# Editing a minibinder against a resolvase/invertase-type recombinase domain

Target sequence: MENKNNNALVYARVGTGKQCGKSESIVGQIRSCSKQAEKDGYIVAEKISDSGSANNIRRLGLKKLIDSVRKNKIGMVYVRDHSRLSRNLGDYVSLLNLFAKHEVELRIVKKN

Starting binder sequence: MKKKILKKVLKELKKFMKKVKKKKRLRKKFKYMFELLIEMEKDGELTKEEVQEAVKMVKKVVESL

The target is a resolvase/invertase-type recombinase catalytic domain-containing protein from the Patescibacteria group. The site runs from Asp81 to Leu106, with a hydrophobic patch (Leu89, Tyr92, Val93, Leu96) beside a polar stretch (Asp81, His82, Ser83, Arg87). The 65-residue binder meets it with helices 2 and 3. All structures and binding changes here come from computation, not from laboratory measurement. Each design is compared with the baseline, the best sequence up to that point.

## The polar edge of the site

Design 1, R25Q with E35D, is predicted to impair binding. The variant cannot be placed reliably. Binder Arg25 only grazes target Ala100, whereas Glu35 hydrogen-bonds to target His82, which the shorter aspartate may fail to reach.

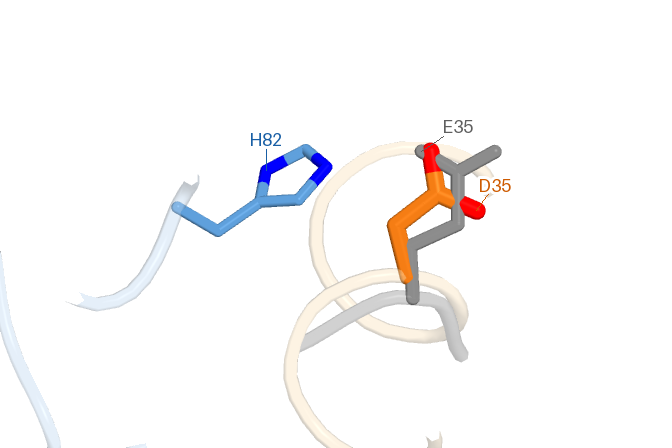
E35D near target His82, overlaid on the earlier pose, with the old side chain gray, the new one orange and target residues blue. These views use one predicted model apiece and draw its polar contacts as dashes; the text counts only contacts that most of the models share.

Design 2 combines R25V, E39L and E45L and is disfavored by the calculation. Its position on the target is uncertain. Binder Arg25 and Glu45 are peripheral, but Glu39 hydrogen-bonds to the backbone of target His82 and Ser83, as a leucine side chain cannot.

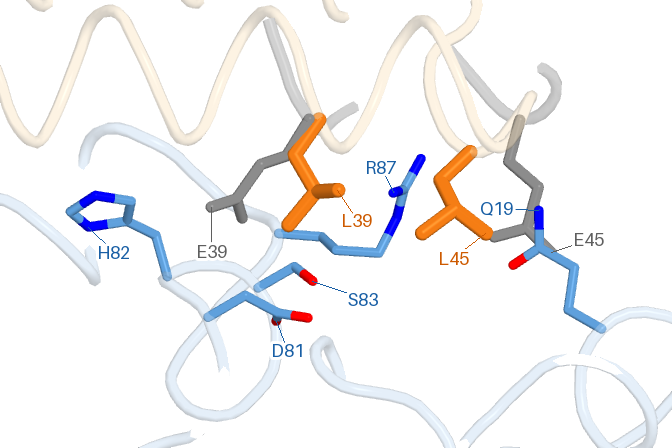
E39L and E45L overlaid on the earlier pose, with target Asp81, His82, Ser83 and Arg87.

D43E, E45Y and A54Q (design 3) are also predicted to impair binding. No dependable pose emerges. The edits lengthen binder Asp43, which forms a salt bridge with target Arg87, and enlarge marginal residues near Arg87 and Leu89, so crowding is possible. The starting sequence remains the baseline.

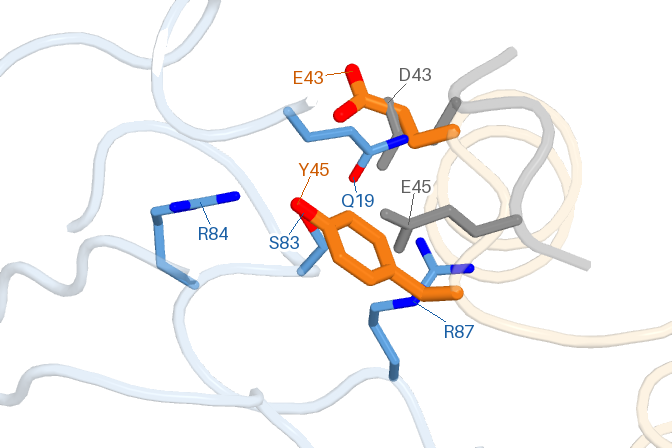
E45Y and D43E overlaid on the earlier pose, with target Gln19 and Arg87.

## Around target Leu89

Design 4, M57Y alone, is predicted to improve binding and becomes the baseline. Tyrosine keeps the methionine's contacts with target Leu89 and Val93 and adds Gly90, whose lack of a side chain plausibly leaves room for a ring. Binder Glu50 also gains a hydrogen bond to target Asn55.

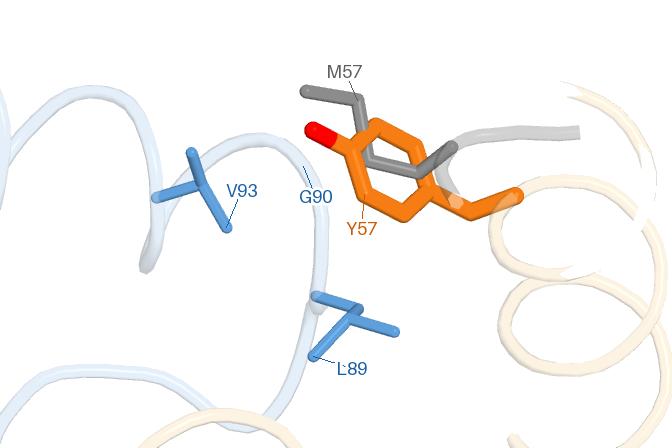
M57Y with target Leu89, Gly90 and Val93.

Design 5 (R25E, E35D, D43A, Y57F) is strongly disfavored by the calculation and is dropped. With no trustworthy pose, the cause is unclear. Phenylalanine keeps the ring at binder position 57, but alanine cannot pair with target Arg87, and the residue bonding to target His82 is again shortened.

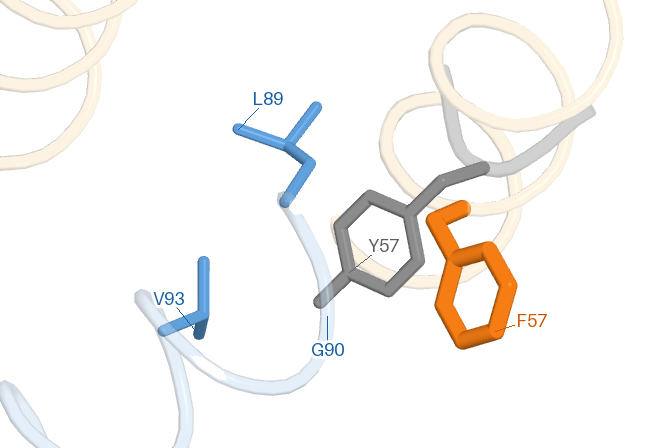
Y57F overlaid on the earlier pose, with target Leu89, Gly90 and Val93.

The calculation favors design 6, M33I with E50D, which becomes the baseline. Like methionine, binder Ile33 rests against target Leu89 and Val93. Binder Asp50 gives up the bonds to target Asn55 and Arg87, but Glu45 now pairs with Arg87, and Glu53 meets Leu89 as Tyr57 leaves Leu89 and Gly90. These exchanges do not clearly explain the gain.

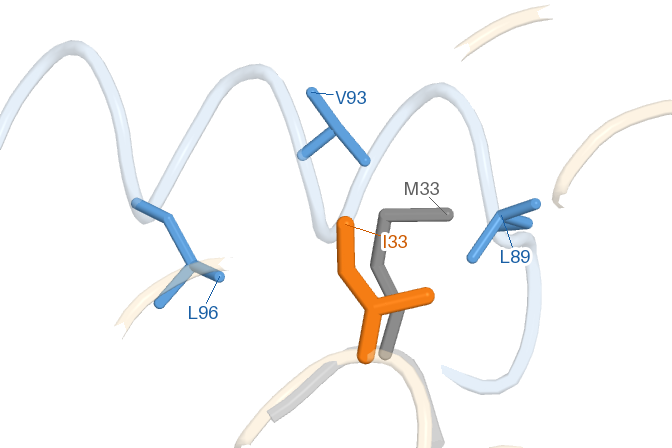
M33I with target Leu89, Val93 and Leu96.

Design 7 introduces L36M, D43K, K48M and Y57Q and is predicted to improve binding. Flexible binder Met36 adds target Ser86 and Leu89 to the leucine's contacts with His82, Ser83 and Tyr92. Binder Lys43 hydrogen-bonds to Ser83, which Asp43 by now only brushes, although it lies near positively charged target Arg13 and Arg84. Binder Gln57 keeps the Val93 contact, and Met48 has no lasting partner.

Elsewhere, binder Met40 and Asp50 reach target Asn88, Asp50 bonds to the Leu89 backbone, and the Glu45 salt bridge disappears. No edit can be credited alone, and all four are carried forward.

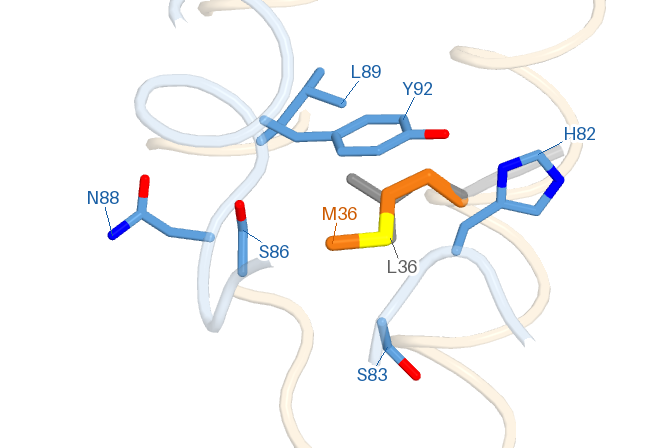
L36M with target His82, Ser83, Ser86, Leu89 and Tyr92.

L37A (design 8) is predicted to impair binding and is not kept. Binder Leu37 lies against target Leu89, which alanine scarcely reaches, so the cost probably reflects lost hydrophobic contact.

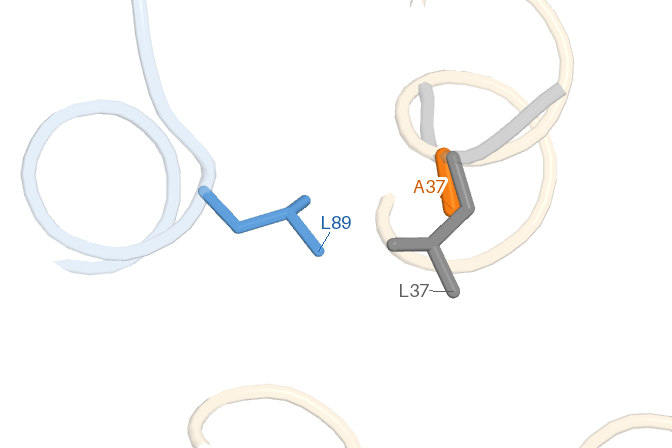
L37A with target Leu89.

Design 9, E53R, is strongly disfavored by the calculation and is set aside. Binder Glu53 covers target Leu89 and Gly90, while arginine finds no steady partner. Despite new contacts from binder Lys29 and Ala54, Ile33 loses Leu89, Met36 loses Ser86 and Glu39 loses a bond to Ser83. The long, positive side chain apparently unsettles the wider interface.

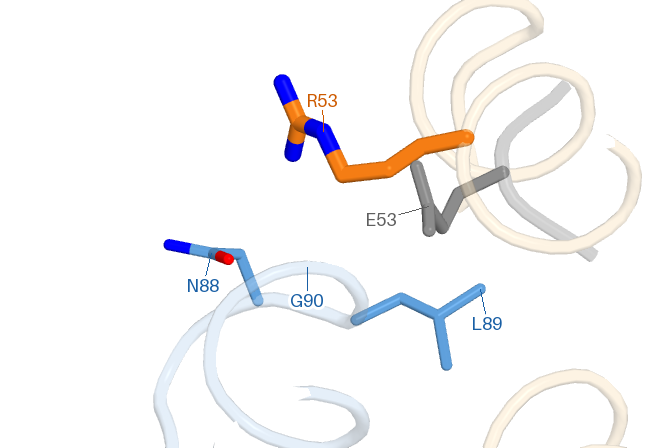
E53R with target Asn88, Leu89 and Gly90.

## Around target His82 and Tyr92

Y32H (design 10) leaves predicted binding essentially unchanged, and design 7 stays the baseline. Histidine loses the tyrosine's hydrogen bond to the backbone of target Leu106, but keeps contact with His82, Leu96 and Leu106 and adds Tyr92. That bond therefore seems dispensable.

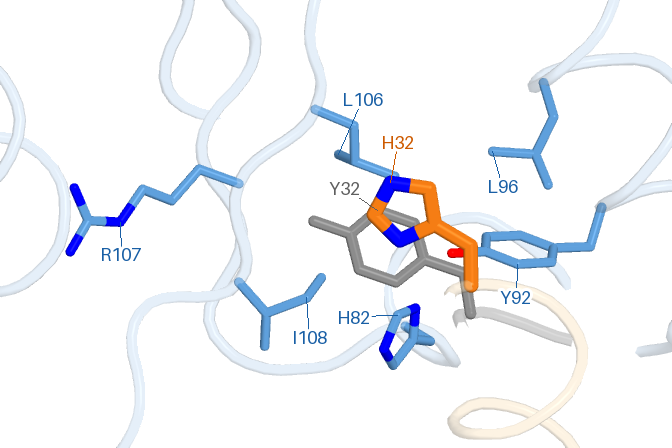
Y32H with target His82, Tyr92, Leu96 and Leu106.

Design 11 (Y32A, E35K, K43A, E53K) is predicted to impair binding severely and is discarded. Its placement is unresolved. It removes the binder ring lying between target His82 and Leu106, loses the Lys43 bond to Ser83, and reverses the charges facing His82 and Leu89. Any of these could contribute.

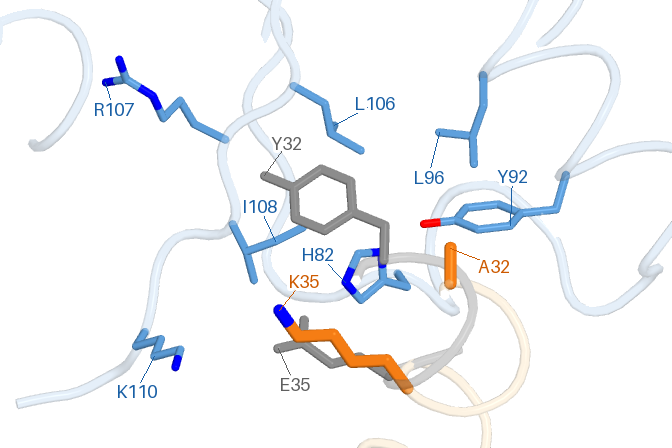
Y32A and E35K with target His82, Tyr92, Leu96 and Leu106.

The calculation strongly disfavors design 12, with L37F, E39T and E53A, so the baseline stands. Binder Phe37, despite its size, hardly meets target Leu89. Binder Thr39 loses the glutamate's bonds to His82 and Ser83, and Ala53 retains only a glancing contact with Gly90. The losses may be cumulative.

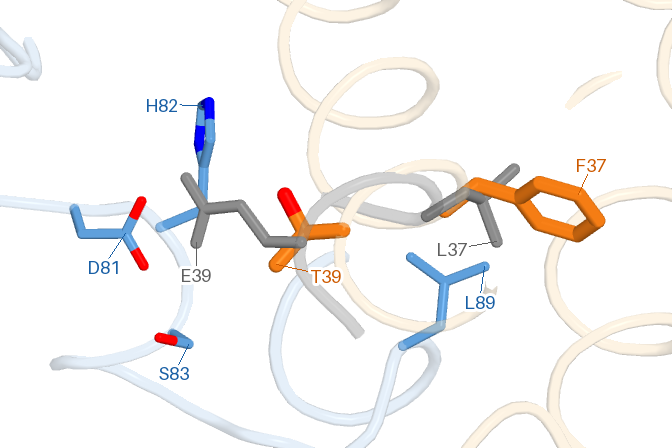
E39T and L37F with target Asp81, His82, Ser83 and Leu89.

Design 13 (M36F, E39A, D50N) is about neutral in the calculation and is not adopted. Binder Phe36 trades target Ser83 and Ser86 for Arg87, and Asn50 bonds to the backbone of both Arg87 and Leu89. Binder Ala39 forfeits the glutamate's hydrogen bonds but removes a negative charge beside target Asp81, which now pairs with Lys43. Losing Glu39 can apparently be offset.

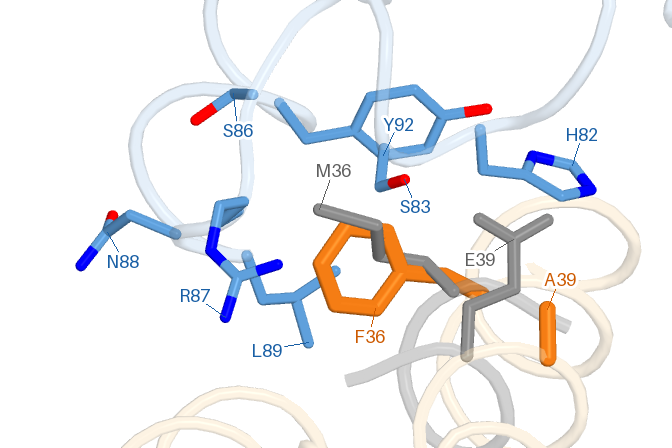
M36F and E39A with target His82, Ser83, Arg87, Leu89 and Tyr92.

R25M, K29V, M36L and D50Y (design 14) are predicted to impair binding markedly and are not retained. The binder shifts. Its Met25 gains target Ala100, and Val29 exchanges a hydrogen bond to Asn97 for contact with Leu96. Binder Leu36 keeps only His82 and Tyr92, while bulky Tyr50 loses Asn88 and bonds to the backbone of Arg87 instead of Leu89. Earlier baselines carry Leu36, so the combination may matter more than that reversion.

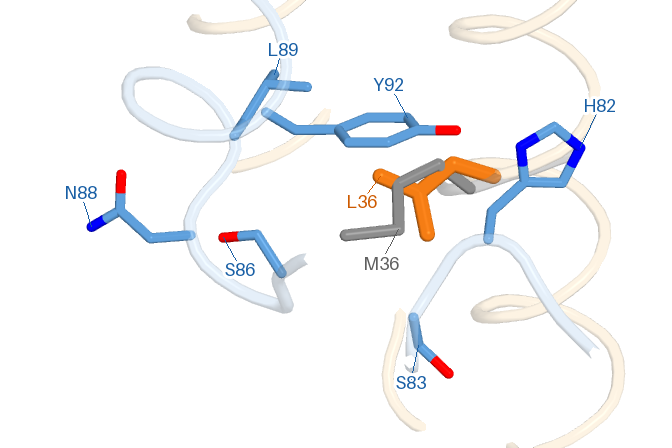
M36L with target His82, Ser83, Ser86, Leu89 and Tyr92.

## The hydrophobic patch and its margins

Design 15 (Y32W, I33D, E35V, D50F) is heavily disfavored by the calculation and goes no further. No reliable arrangement is found. A charge at binder position 33 would probably suit target Leu89 and Val93 poorly. The edits also enlarge the ring at 32 and remove the side-chain hydrogen bonding at 35 and 50.

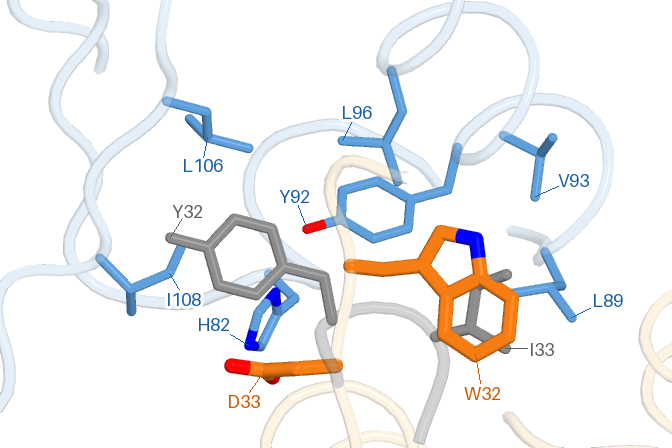
Y32W and I33D overlaid on the earlier pose, with target Leu89, Val93, Leu96 and Leu106.

Design 16, combining K4R, E12M and Y32H, is predicted to improve binding and becomes the baseline. Binder His32 behaves as in design 10, and Lys43 moves away from target Arg13 and pairs with Asp81. Because Y32H alone is neutral, the helix 1 edits presumably contribute, but neither has a steady target contact to explain how.

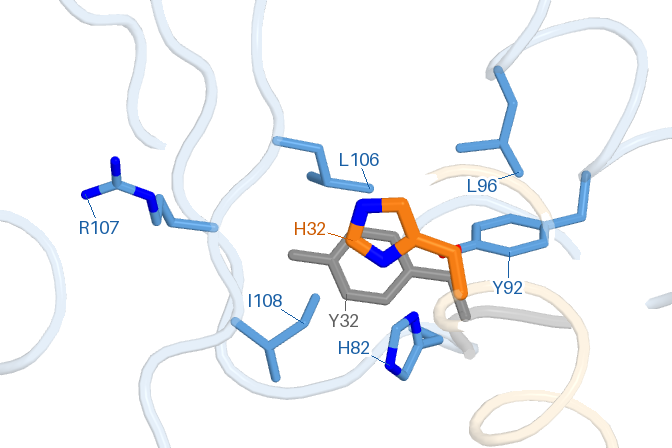
Y32H with target His82, Tyr92, Leu96 and Leu106.

For design 17 (K29E, I33T, K43N, E53N), the calculation is strongly unfavorable, and the baseline is kept. The pose is indeterminate. Binder Lys29 bonds to target Asn97 and Lys43 to Asp81, and both lose their positive charge, while smaller polar residues replace Ile33 and Glu53 against Leu89. Their separate effects are unknown.

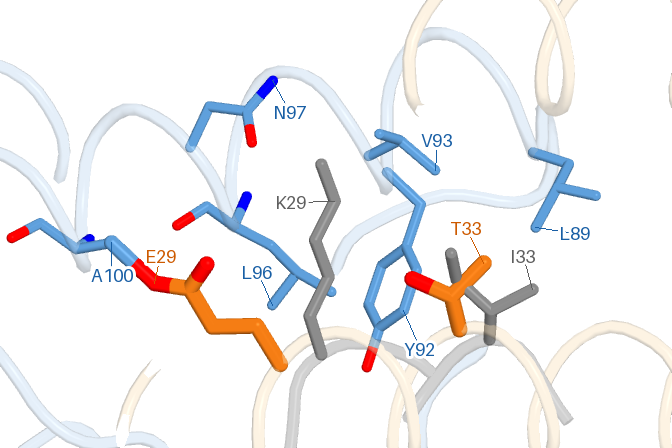
I33T and K29E with target Leu89, Val93 and Asn97.

E49Q, E53V and K60L (design 18) make little difference to predicted binding and are not carried forward. Binder positions 49 and 60 have no persistent target contact before or after. Binder Val53 covers target Leu89 and Gly90 as glutamate does, suggesting that fit matters more here than negative charge.

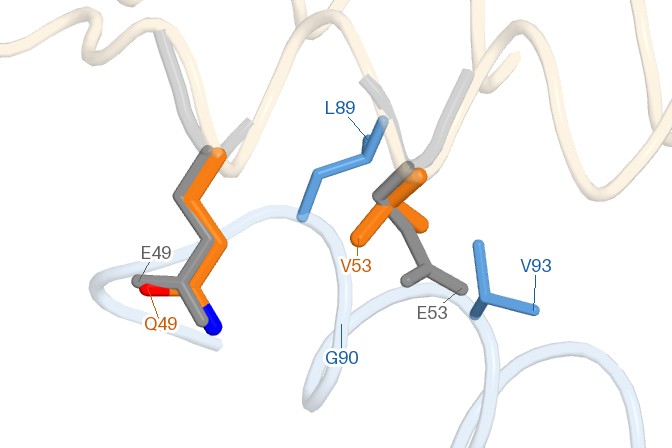
E53V and E49Q with target Leu89, Gly90 and Val93.

## The interface as a whole

Design 16 is the best overall, with a confidently modelled interface and predicted binding far better than at the start. Its net edits are K4R, E12M, Y32H, M33I, L36M, D43K, K48M, E50D and M57Q.

Final binder sequence: MKKRILKKVLKMLKKFMKKVKKKKRLRKKFKHIFEMLIEMEKKGELTMEDVQEAVKQVKKVVESL

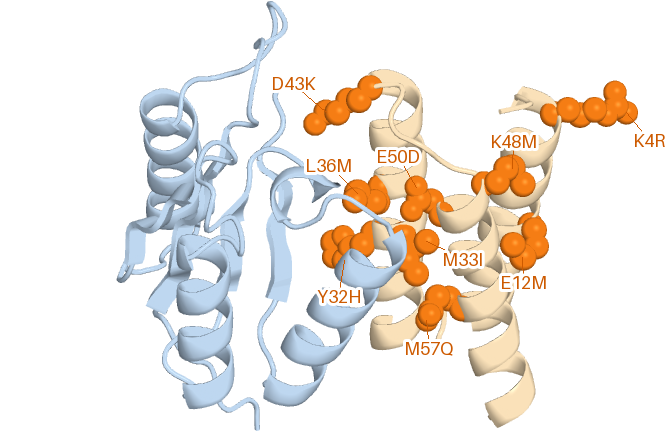
The final complex, with the target pale blue, the binder pale orange and changed side chains as orange spheres.

The predictions favor hydrophobic cover for target Leu89, Tyr92 and Val93 from binder Ile33, Met36 and Leu37. Position 32 accepts histidine or tyrosine against target Leu96 and Leu106. Position 53 suits a side chain that stays against Leu89 and Gly90, such as glutamate or valine, and position 57 can meet Val93 with tyrosine or glutamine.

Around this core, the favored design pairs binder Lys28 with target Glu105, Lys29 with Asn97, Glu35 with His82, Glu39 with His82 and Ser83, Lys43 with Asp81 and Ser83, and Asp50 with the Leu89 backbone, though several of these bonds are never tested singly. The clearest edits to avoid are alanine at 37 and arginine at 53. Replacing Glu35, or placing polar residues at 33 or aromatic rings at 50, is also disfavored, but only on evidence from combined edits.